An antibody approaching this site on a deazaflavin-dependent nitroreductase from Actinomycetes has a mixed chemical problem to solve. Aromatic rings and small hydrophobic side chains lie beside charged groups and exposed backbone, so the binder must cover greasy surface without stranding polar atoms that were content in water.

The target: MAYLRIDGKLIVIGSFAGADVNPAWVHNLRANPAAHVEIGTESFDVIARELPPAERDAAFPKITAAAPGFGDYQAKTTRVIPLFELQPTN

The starting antibody Fv: VH: EVQLQQSGPELVKPGASVKISCKASGYTFTYSEMNWVKQSHGKSLEWIGDILTQNGKTSYNQKFKARATLTVDKSSSTAYMELRSLTSEDSAVYYCVKTDSGDDDVEIFEVWGTGTTVTVSS VL: DIVMTQSPASLAVSLGQRATISCRASKSLFALGYNFLHWYQQKPGQPPKLLIYLASKLASGVPVRFSGSGSGTDFTLNIHPVEEEDVATYYCQHTWRLPYTFGSGTKLEIK

Here is the predicted structure of the unmutated complex.
Amino acid sequence: MAYLRIDGKLIVIGSFAGADVNPAWVHNLRANPAAHVEIGTESFDVIARELPPAERDAAFPKITAAAPGFGDYQAKTTRVIPLFELQPTN
Amino acid sequence: EVQLQQSGPELVKPGASVKISCKASGYTFTYSEMNWVKQSHGKSLEWIGDILTQNGKTSYNQKFKARATLTVDKSSSTAYMELRSLTSEDSAVYYCVKTDSGDDDVEIFEVWGTGTTVTVSS
Amino acid sequence: DIVMTQSPASLAVSLGQRATISCRASKSLFALGYNFLHWYQQKPGQPPKLLIYLASKLASGVPVRFSGSGSGTDFTLNIHPVEEEDVATYYCQHTWRLPYTFGSGTKLEIK
């Protein structure tokens, strides 16, 4: 899954290219935020927190600055592409 | 098995229009994007545009935007590309291409259609 | 627009040897943990077929003798060992941003 660190927080993007449906893992994280993830060469257990609207809207421009194609995806779809913070569990 | 069956070859005169069909089977048509690609002279590949099959929203390569129209018919799982004001430079093979939209975050050209040869001659 | 430069334009390789195909992008394609670069095979008279996506991921049903590597602006497709059925033209493509663009292709022949 696509990711970026923003202010020390690990953020993952719930895009499905430009589709109007969420990917299955978004539905899974909303139902049960405990997950095991692989990011880069690392894997770890997390608790996922979906970003509230104001926080999501503040974060998304940082994603499109890094990867403009995600702006294209958001422009195609009628859904707001959700963002999640992954919080490692110890 | 995912299949994209395109309409047959077209021989048309300059200034005419052509409308190519792409019938999809083997997957949920509305869960994907459909892309269109032009292949000139059996080599150069050019992206024409895409359409989100659920809502009909389109994006176009600026090169084609004035002359191309992408549409879908959800009831028949068929995508269409119309190209207007044809010139000899439009003689090419045209492909529809299904985007994978599984758990991937990004657009991937997963399955290509059978291709439609368009020949523009005077 | 992002320019995709492939080299060589053609190559001839003996059966069982390694073919190496290069693709260079005019802009870095790496962000958010991905390289937005894909490889396609087109056999004579057929539509293109996806081989490698996101620089290094093998598409379903593609033999492991195909591999992709590289990051940022420089990418490589390797075929080892080369088999008779690999006679084709190979294309790289980016999906970094619209418009998506393709390399000019590399034709592989058996010598």

Residues are numbered sequentially along each chain, not by an antibody convention. Every structure and outcome here comes from a computational model, and none has been checked by experiment.

## Heavy-chain Asn55

Heavy-chain Asn55, in CDR-H2, hydrogen-bonds to the target's Asp20. What happens on changing asparagine 55 to tryptophan?

Prediction: The variant scores below the starting design and is dropped. The model finds no reliable pose for it. Plausibly, a bulky indole cannot stand in for a compact amide beside this carboxylate.

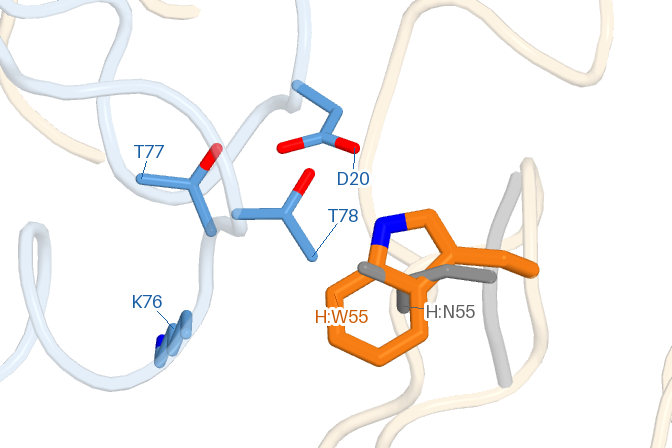
Heavy-chain asparagine 55 to tryptophan near Asp20 and Lys76, with the old side chain gray, the new one orange and target residues blue. The close-ups each come from a single predicted structure, whose polar contacts are dashed; only those that persist from model to model count as bonds in the text.

## Heavy-chain Leu52 and Lys57

Heavy-chain Leu52 rests against the target's Gly18 and Ala19, while Lys57 touches Lys76 and hydrogen-bonds to the backbone of Ala75. How do leucine 52 to phenylalanine and lysine 57 to glutamate fare together?

Prediction: They are expected to hurt badly, and the starting design stays. The pose becomes uncertain. The ring may crowd the target's loop, or glutamate may fail to replace lysine as a hydrogen-bond donor, but the effects cannot be separated.

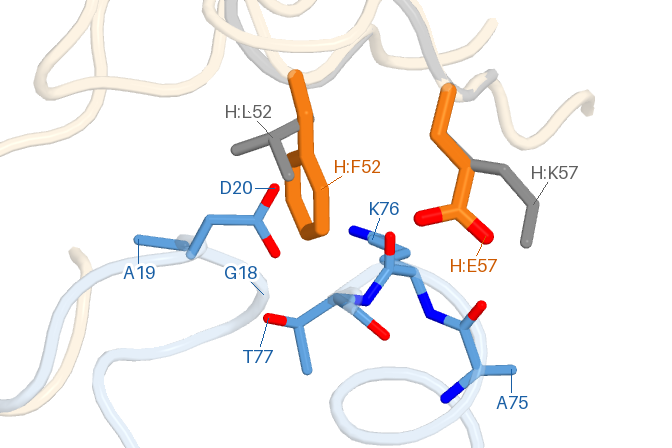
Heavy-chain leucine 52 to phenylalanine and lysine 57 to glutamate, laid onto the earlier pose, near target Gly18, Ala19, Ala75 and Lys76.

## Light-chain Leu32

Light-chain Leu32, in CDR-L1, nestles among the target's Ala2, Tyr3, Leu4, Ala67 and Phe70, pairing backbones with Tyr3. What does leucine 32 to valine do?

Prediction: It is superior by the score and becomes the current lead. Valine keeps those contacts and adds the target's Ile13. Its shorter, beta-branched shape may fit this hydrophobic patch better and favor the extended backbone that pairs with Tyr3.

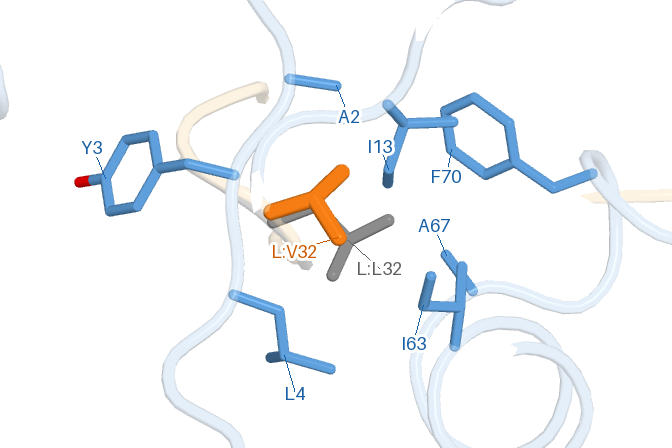
Light-chain leucine 32 to valine among target Tyr3, Leu4, Ile13 and Phe70.

## Light-chain Ala31

Next door, light-chain Ala31 touches the target's Ala67. What comes of alanine 31 to valine?

Prediction: The variant scores far below the current lead and is discarded. It has no dependable pose, which suggests that there is too little room against the target for a branched side chain.

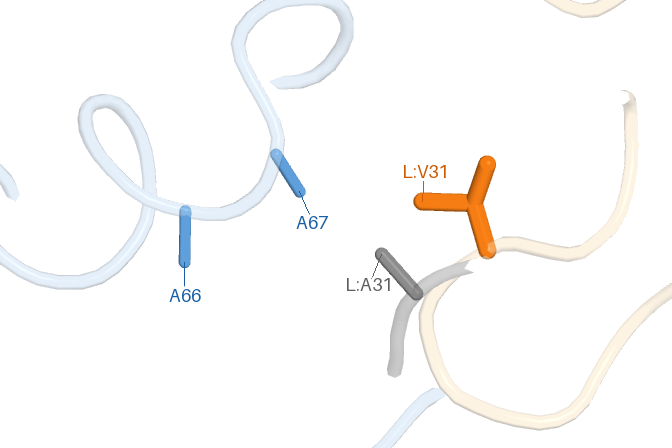
Light-chain alanine 31 to valine beside target Ala66 and Ala67.

## Light-chain Tyr100

Light-chain Tyr100, in CDR-L3, only grazes the target's Tyr73. What is the effect of tyrosine 100 to histidine?

Prediction: It is predicted to weaken binding and is not kept. Histidine makes no lasting target contact. Heavy-chain Val106 loses the target's Tyr73, and heavy-chain Asp105 trades Ala2 for Pro23 and Trp25. The tyrosine may therefore help position CDR-H3.

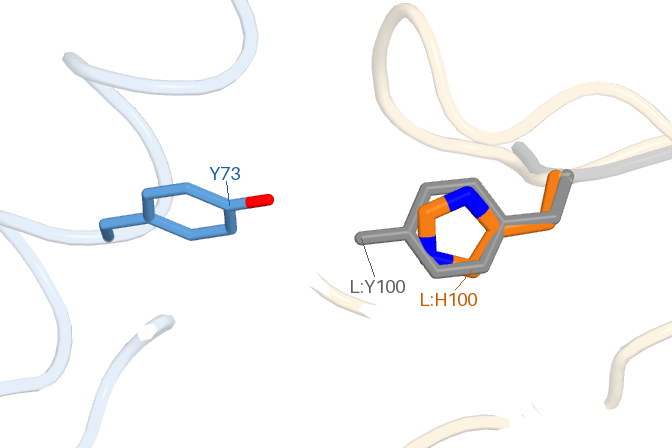
Light-chain tyrosine 100 to histidine near target Tyr73.

## Heavy-chain Gly102

Heavy-chain Gly102, in CDR-H3, brushes the target's Phe16. Does glycine 102 to alanine make a difference?

Prediction: The score is about the same, so glycine stays. Alanine is just as marginal against Phe16, and its methyl apparently finds little to cover.

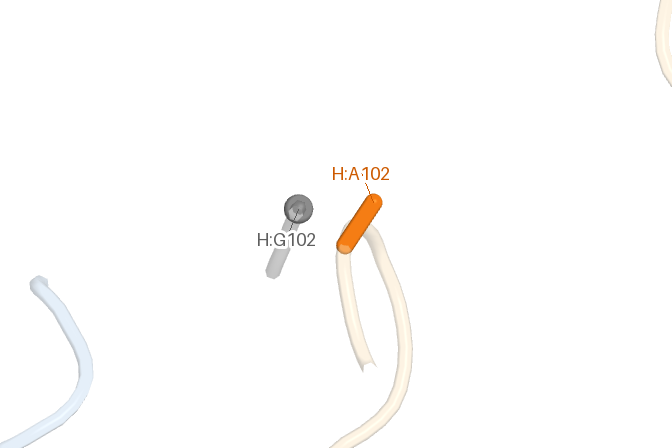
Heavy-chain glycine 102 to alanine, with no target residue close enough to draw.

## Light-chain Phe36

In the current lead, light-chain Phe36 makes only glancing contact with the target's Phe70. What follows from phenylalanine 36 to tyrosine?

Prediction: The variant is expected to be a much weaker binder and is set aside. The ring still skims Phe70, but heavy-chain Val106 loses the target's Tyr73. Heavy-chain Asp105 loses its bond to Ala2 and binds Ser15 through its side chain instead of its backbone. The added hydroxyl may disturb CDR-H3.

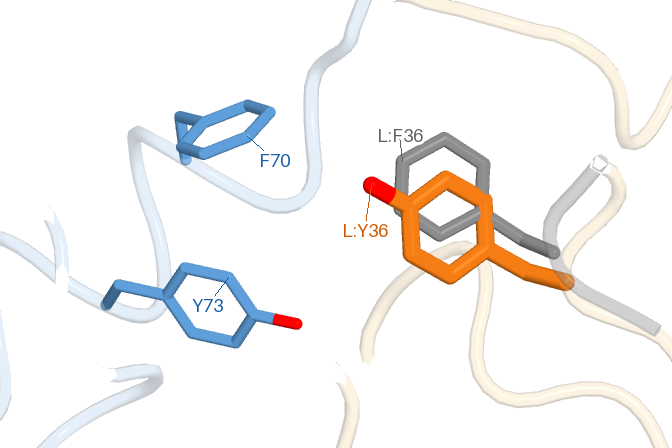
Light-chain phenylalanine 36 to tyrosine near target Phe70 and Tyr73.

## Heavy-chain Asp103

Heavy-chain Asp103 has no consistent contact with the target. How does aspartate 103 to valine compare?

Prediction: It scores level with the current lead and is not adopted. Valine just reaches the target's Phe16, probably too lightly for its hydrophobicity to count.

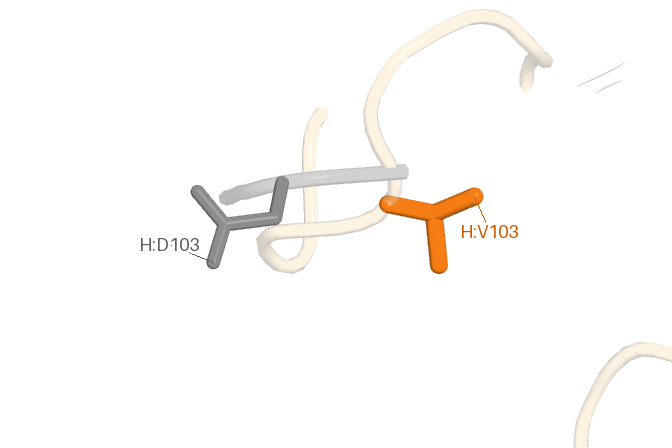
Heavy-chain aspartate 103 to valine, with the old binder laid onto the new pose and no target residue close enough to draw.

## Heavy-chain Gly102 and light-chain Phe36

These residues lightly touch the target's Phe16 and Phe70, respectively. What if heavy-chain glycine 102 to proline accompanies light-chain phenylalanine 36 to serine?

Prediction: The pair is inferior by the score, and the current lead stands. Neither new residue holds a target contact. In the heavy chain, Asp104 gains the target's Pro23 and Trp25, Asp105 exchanges its bonds to Ser15 and Ala17 for one to Met1, and Val106 loses Tyr73. Either a stiffened loop or a missing ring could cause this rearrangement.

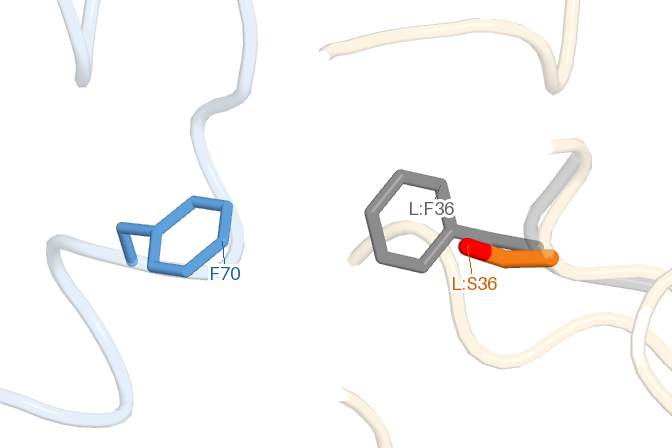
Light-chain phenylalanine 36 to serine near target Phe70.

## Position 33 in both chains

Heavy-chain Glu33, in CDR-H1, forms a salt bridge with the target's Lys76 and a hydrogen bond to the Gly18 backbone. Light-chain Gly33 hardly meets the target's Tyr3. What do heavy-chain glutamate 33 to isoleucine and light-chain glycine 33 to asparagine do together?

Prediction: They are predicted to strengthen binding, and both enter the current lead. Isoleucine retains only nonpolar contact with Lys76, while asparagine lies against Tyr3 and hydrogen-bonds to it. Heavy-chain Ser59 now bonds to Lys76, and heavy-chain Leu52 and Gln54 reach the target's Asp20. Heavy-chain Asp105 loses its bond to Ala2, and light-chain Val32 loses Ala67.

The salt bridge may be dispensable because Lys76 has other polar partners, though neither substitution can be credited alone.

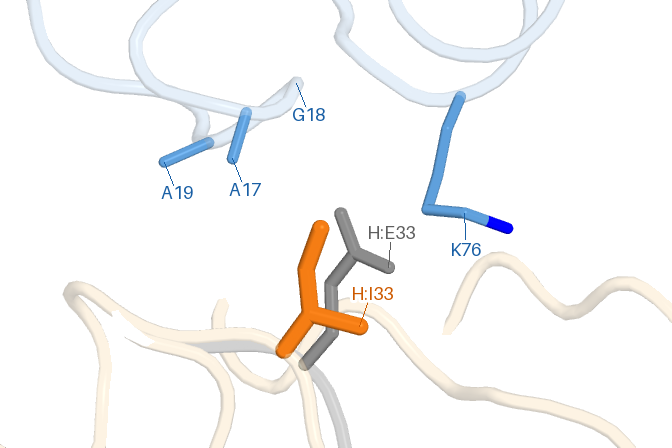
Heavy-chain glutamate 33 to isoleucine near target Ala17, Gly18 and Lys76.

## Heavy-chain Gln54

Heavy-chain Gln54 now leans on the target's Asp20. What results from glutamine 54 to serine?

Prediction: The variant scores above the current lead and replaces it. Serine keeps the contact and adds a hydrogen bond to Asp20, although heavy-chain Leu52 slips away from that residue. A short hydroxyl side chain probably meets the carboxylate with less flexibility to give up.

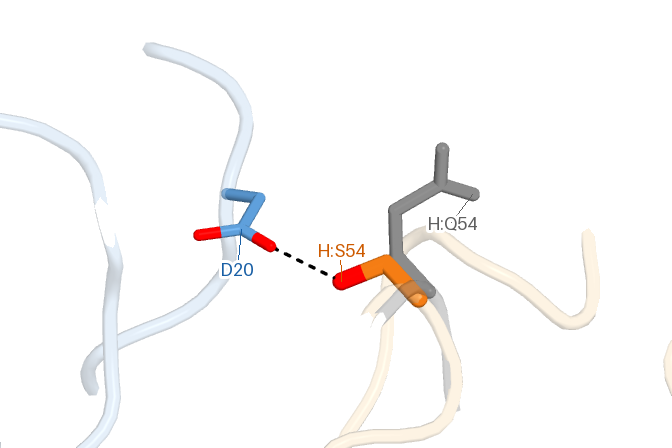
Heavy-chain glutamine 54 to serine beside target Asp20.

## Heavy-chain Ser101

Heavy-chain Ser101 sits against the target's Phe16. How does serine 101 to proline turn out?

Prediction: It is expected to help and is carried forward. Proline covers both Phe16 and Ala17, heavy-chain Ile33 also reaches Ala17, and heavy-chain Leu52 regains Asp20. The ring likely supplies a fitting nonpolar surface while steadying CDR-H3.

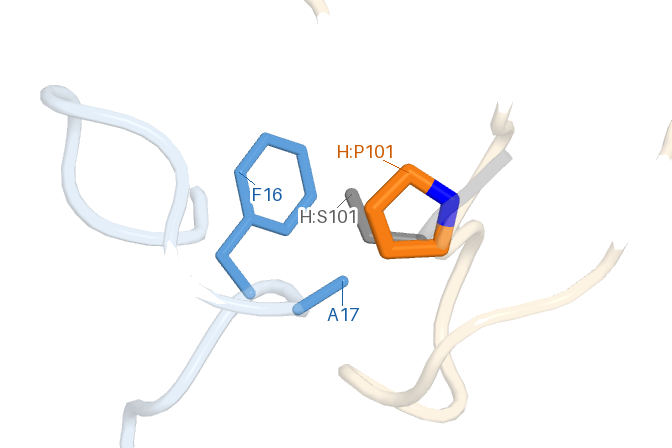
Heavy-chain serine 101 to proline beside target Phe16 and Ala17.

## Heavy-chain Thr53 and Glu107

Heavy-chain Thr53 makes no regular target contact, whereas Glu107 touches the target's Tyr73 and bonds to it through its own backbone. What about threonine 53 to proline with glutamate 107 to aspartate?

Prediction: The score hardly moves, and neither is kept. Proline stays out of contact, aspartate preserves the Tyr73 interactions, and heavy-chain Ile33 loses the target's Ala17. A backbone bond need not depend on side-chain length, which may explain the tolerance.

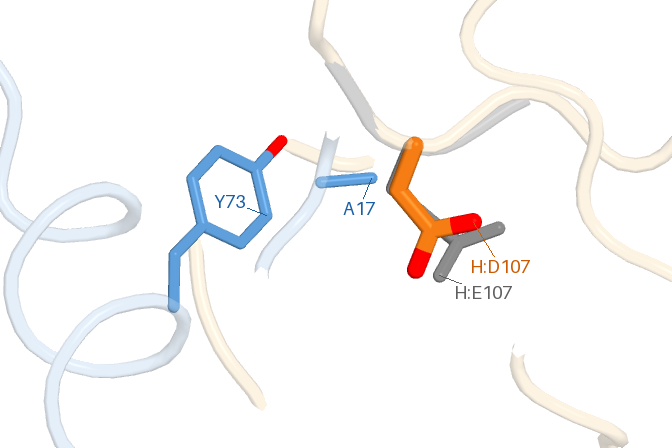
Heavy-chain glutamate 107 to aspartate near target Ala17 and Tyr73.

## Heavy-chain Asp105

The backbone of heavy-chain Asp105 hydrogen-bonds to the target's Ser15, Phe16 and Ala17. The residue also contacts Pro23 and Trp25, with a hydrogen bond to the latter. What does aspartate 105 to histidine bring?

Prediction: The variant is expected to be a weaker binder, so aspartate remains. Histidine keeps Ser15, Ala17 and Pro23, but touches Phe16 without the backbone bond and loses Trp25. Heavy-chain Leu52 and Asn55 also let go of the target's Asp20. A compact carboxylate seems better suited to accepting a bond from the indole NH.

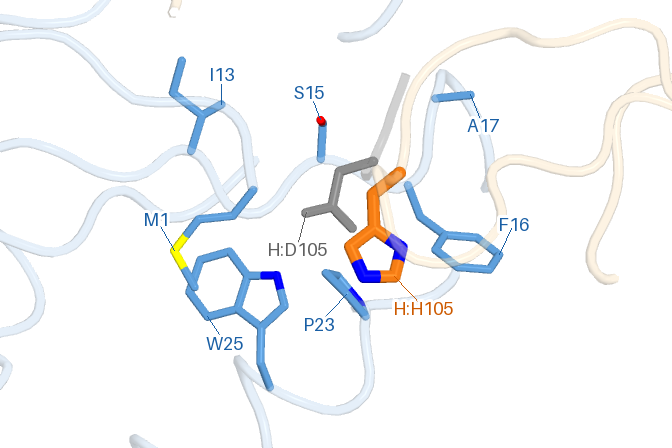
Heavy-chain aspartate 105 to histidine among target Ser15, Phe16, Ala17, Pro23 and Trp25.

## Heavy-chain Glu107

Heavy-chain Glu107 holds the target's Tyr73 through packing and a backbone bond. What does glutamate 107 to aspartate do alone?

Prediction: It ties with the current lead, which is retained. Both interactions survive, suggesting that either acid fits. Heavy-chain Ile33 shifts from the target's Ala17 to Gly18, and heavy-chain Leu52 loses Asp20, at no evident cost.

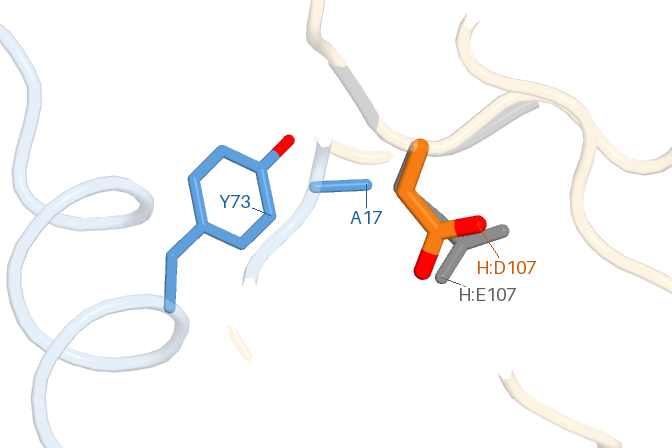
Heavy-chain glutamate 107 to aspartate, made alone, near target Ala17 and Tyr73.

## Light-chain Tyr34

Light-chain Tyr34 covers the target's Met1 and Ala2 and hydrogen-bonds to the Met1 backbone. How does tyrosine 34 to leucine fare?

Prediction: Binding is expected to be essentially unchanged, and tyrosine stays. Leucine touches only Ala2. Among other shifts, heavy-chain Asp105 loses its packing against the target's Trp25, while heavy-chain Asp104 bonds to the Met1 backbone, perhaps compensating for the missing hydroxyl.

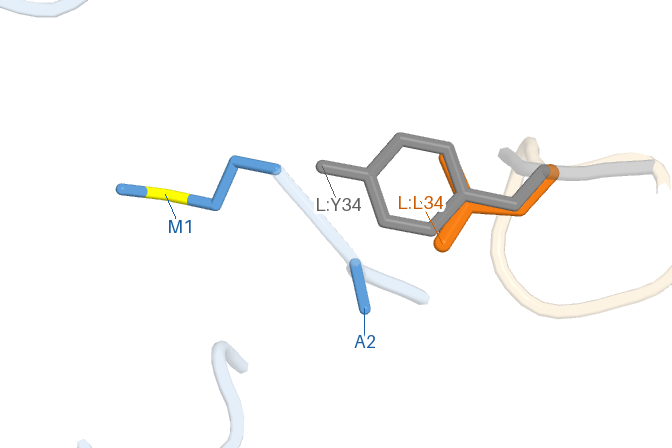
Light-chain tyrosine 34 to leucine beside target Met1 and Ala2.

## Heavy-chain Thr53

Heavy-chain Thr53 has no stable partner on the target. What is the effect of threonine 53 to proline by itself?

Prediction: It scores on a par with the current lead and is left out. Proline finds no partner either, and heavy-chain Ile33 loses the target's Ala17. The loop apparently accepts the ring without benefiting.

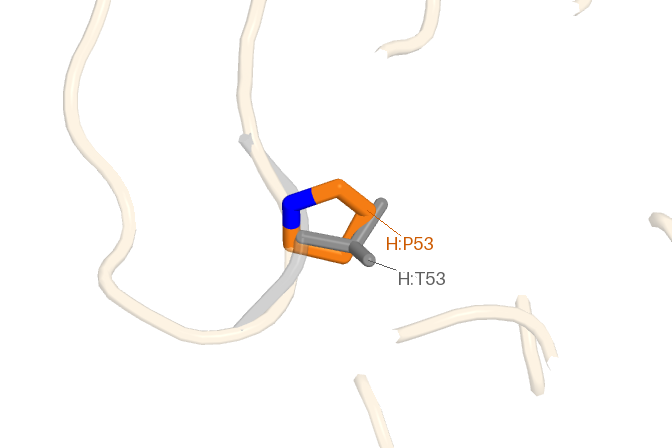
Heavy-chain threonine 53 to proline, with no target residue close enough to draw.

## The resulting design

The best design carries heavy-chain Ile33, Ser54 and Pro101 with light-chain Val32 and Asn33. It scores far above the start, and its modelled interface is confident.

Its sequence: VH: EVQLQQSGPELVKPGASVKISCKASGYTFTYSIMNWVKQSHGKSLEWIGDILTSNGKTSYNQKFKARATLTVDKSSSTAYMELRSLTSEDSAVYYCVKTDPGDDDVEIFEVWGTGTTVTVSS VL: DIVMTQSPASLAVSLGQRATISCRASKSLFAVNYNFLHWYQQKPGQPPKLLIYLASKLASGVPVRFSGSGSGTDFTLNIHPVEEEDVATYYCQHTWRLPYTFGSGTKLEIK

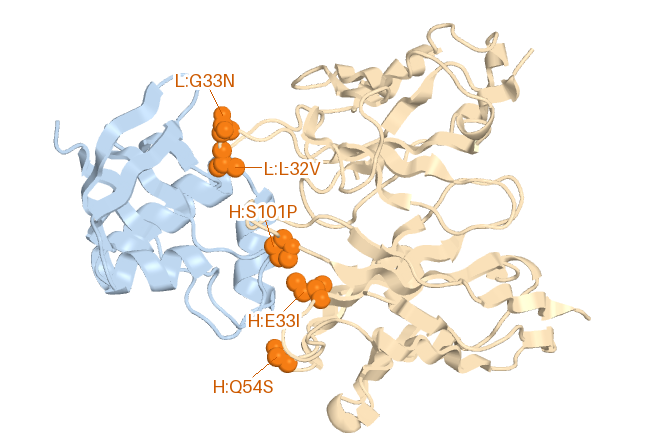
The whole final complex, with the target pale blue, the binder pale orange and side chains that differ from the start as orange spheres.

## What this target wants

Along the target's loop from Ser15 to Trp25, the predictions favor compact, well-matched side chains on the heavy chain: proline at 101 against Phe16 and Ala17, aspartate at 105 for Trp25, and serine at 54 with asparagine at 55 for Asp20. The target's Lys76 is held by heavy-chain Asp50 and Ser59 and flanked by Leu52 and Lys57, while heavy-chain Val106 and either acid at 107 meet Tyr73.

On the light chain, they favor a small hydrophobe at 32 for the target's Leu4 and Phe70, and alanine at 31 against Ala67. Light-chain Trp96 and Leu98 add backbone bonds to the target's Gly69 and Asp72. Light-chain Asn33, which bonds to Tyr3, and heavy-chain Ile33 are supported only as a pair.

The predictions argue against added bulk at light-chain 31 or heavy-chain 55 and 105, and against combining heavy-chain Phe52 with Glu57. They also favor keeping light-chain Phe36 and Tyr100, which touch the target only lightly but may hold CDR-H3 in place.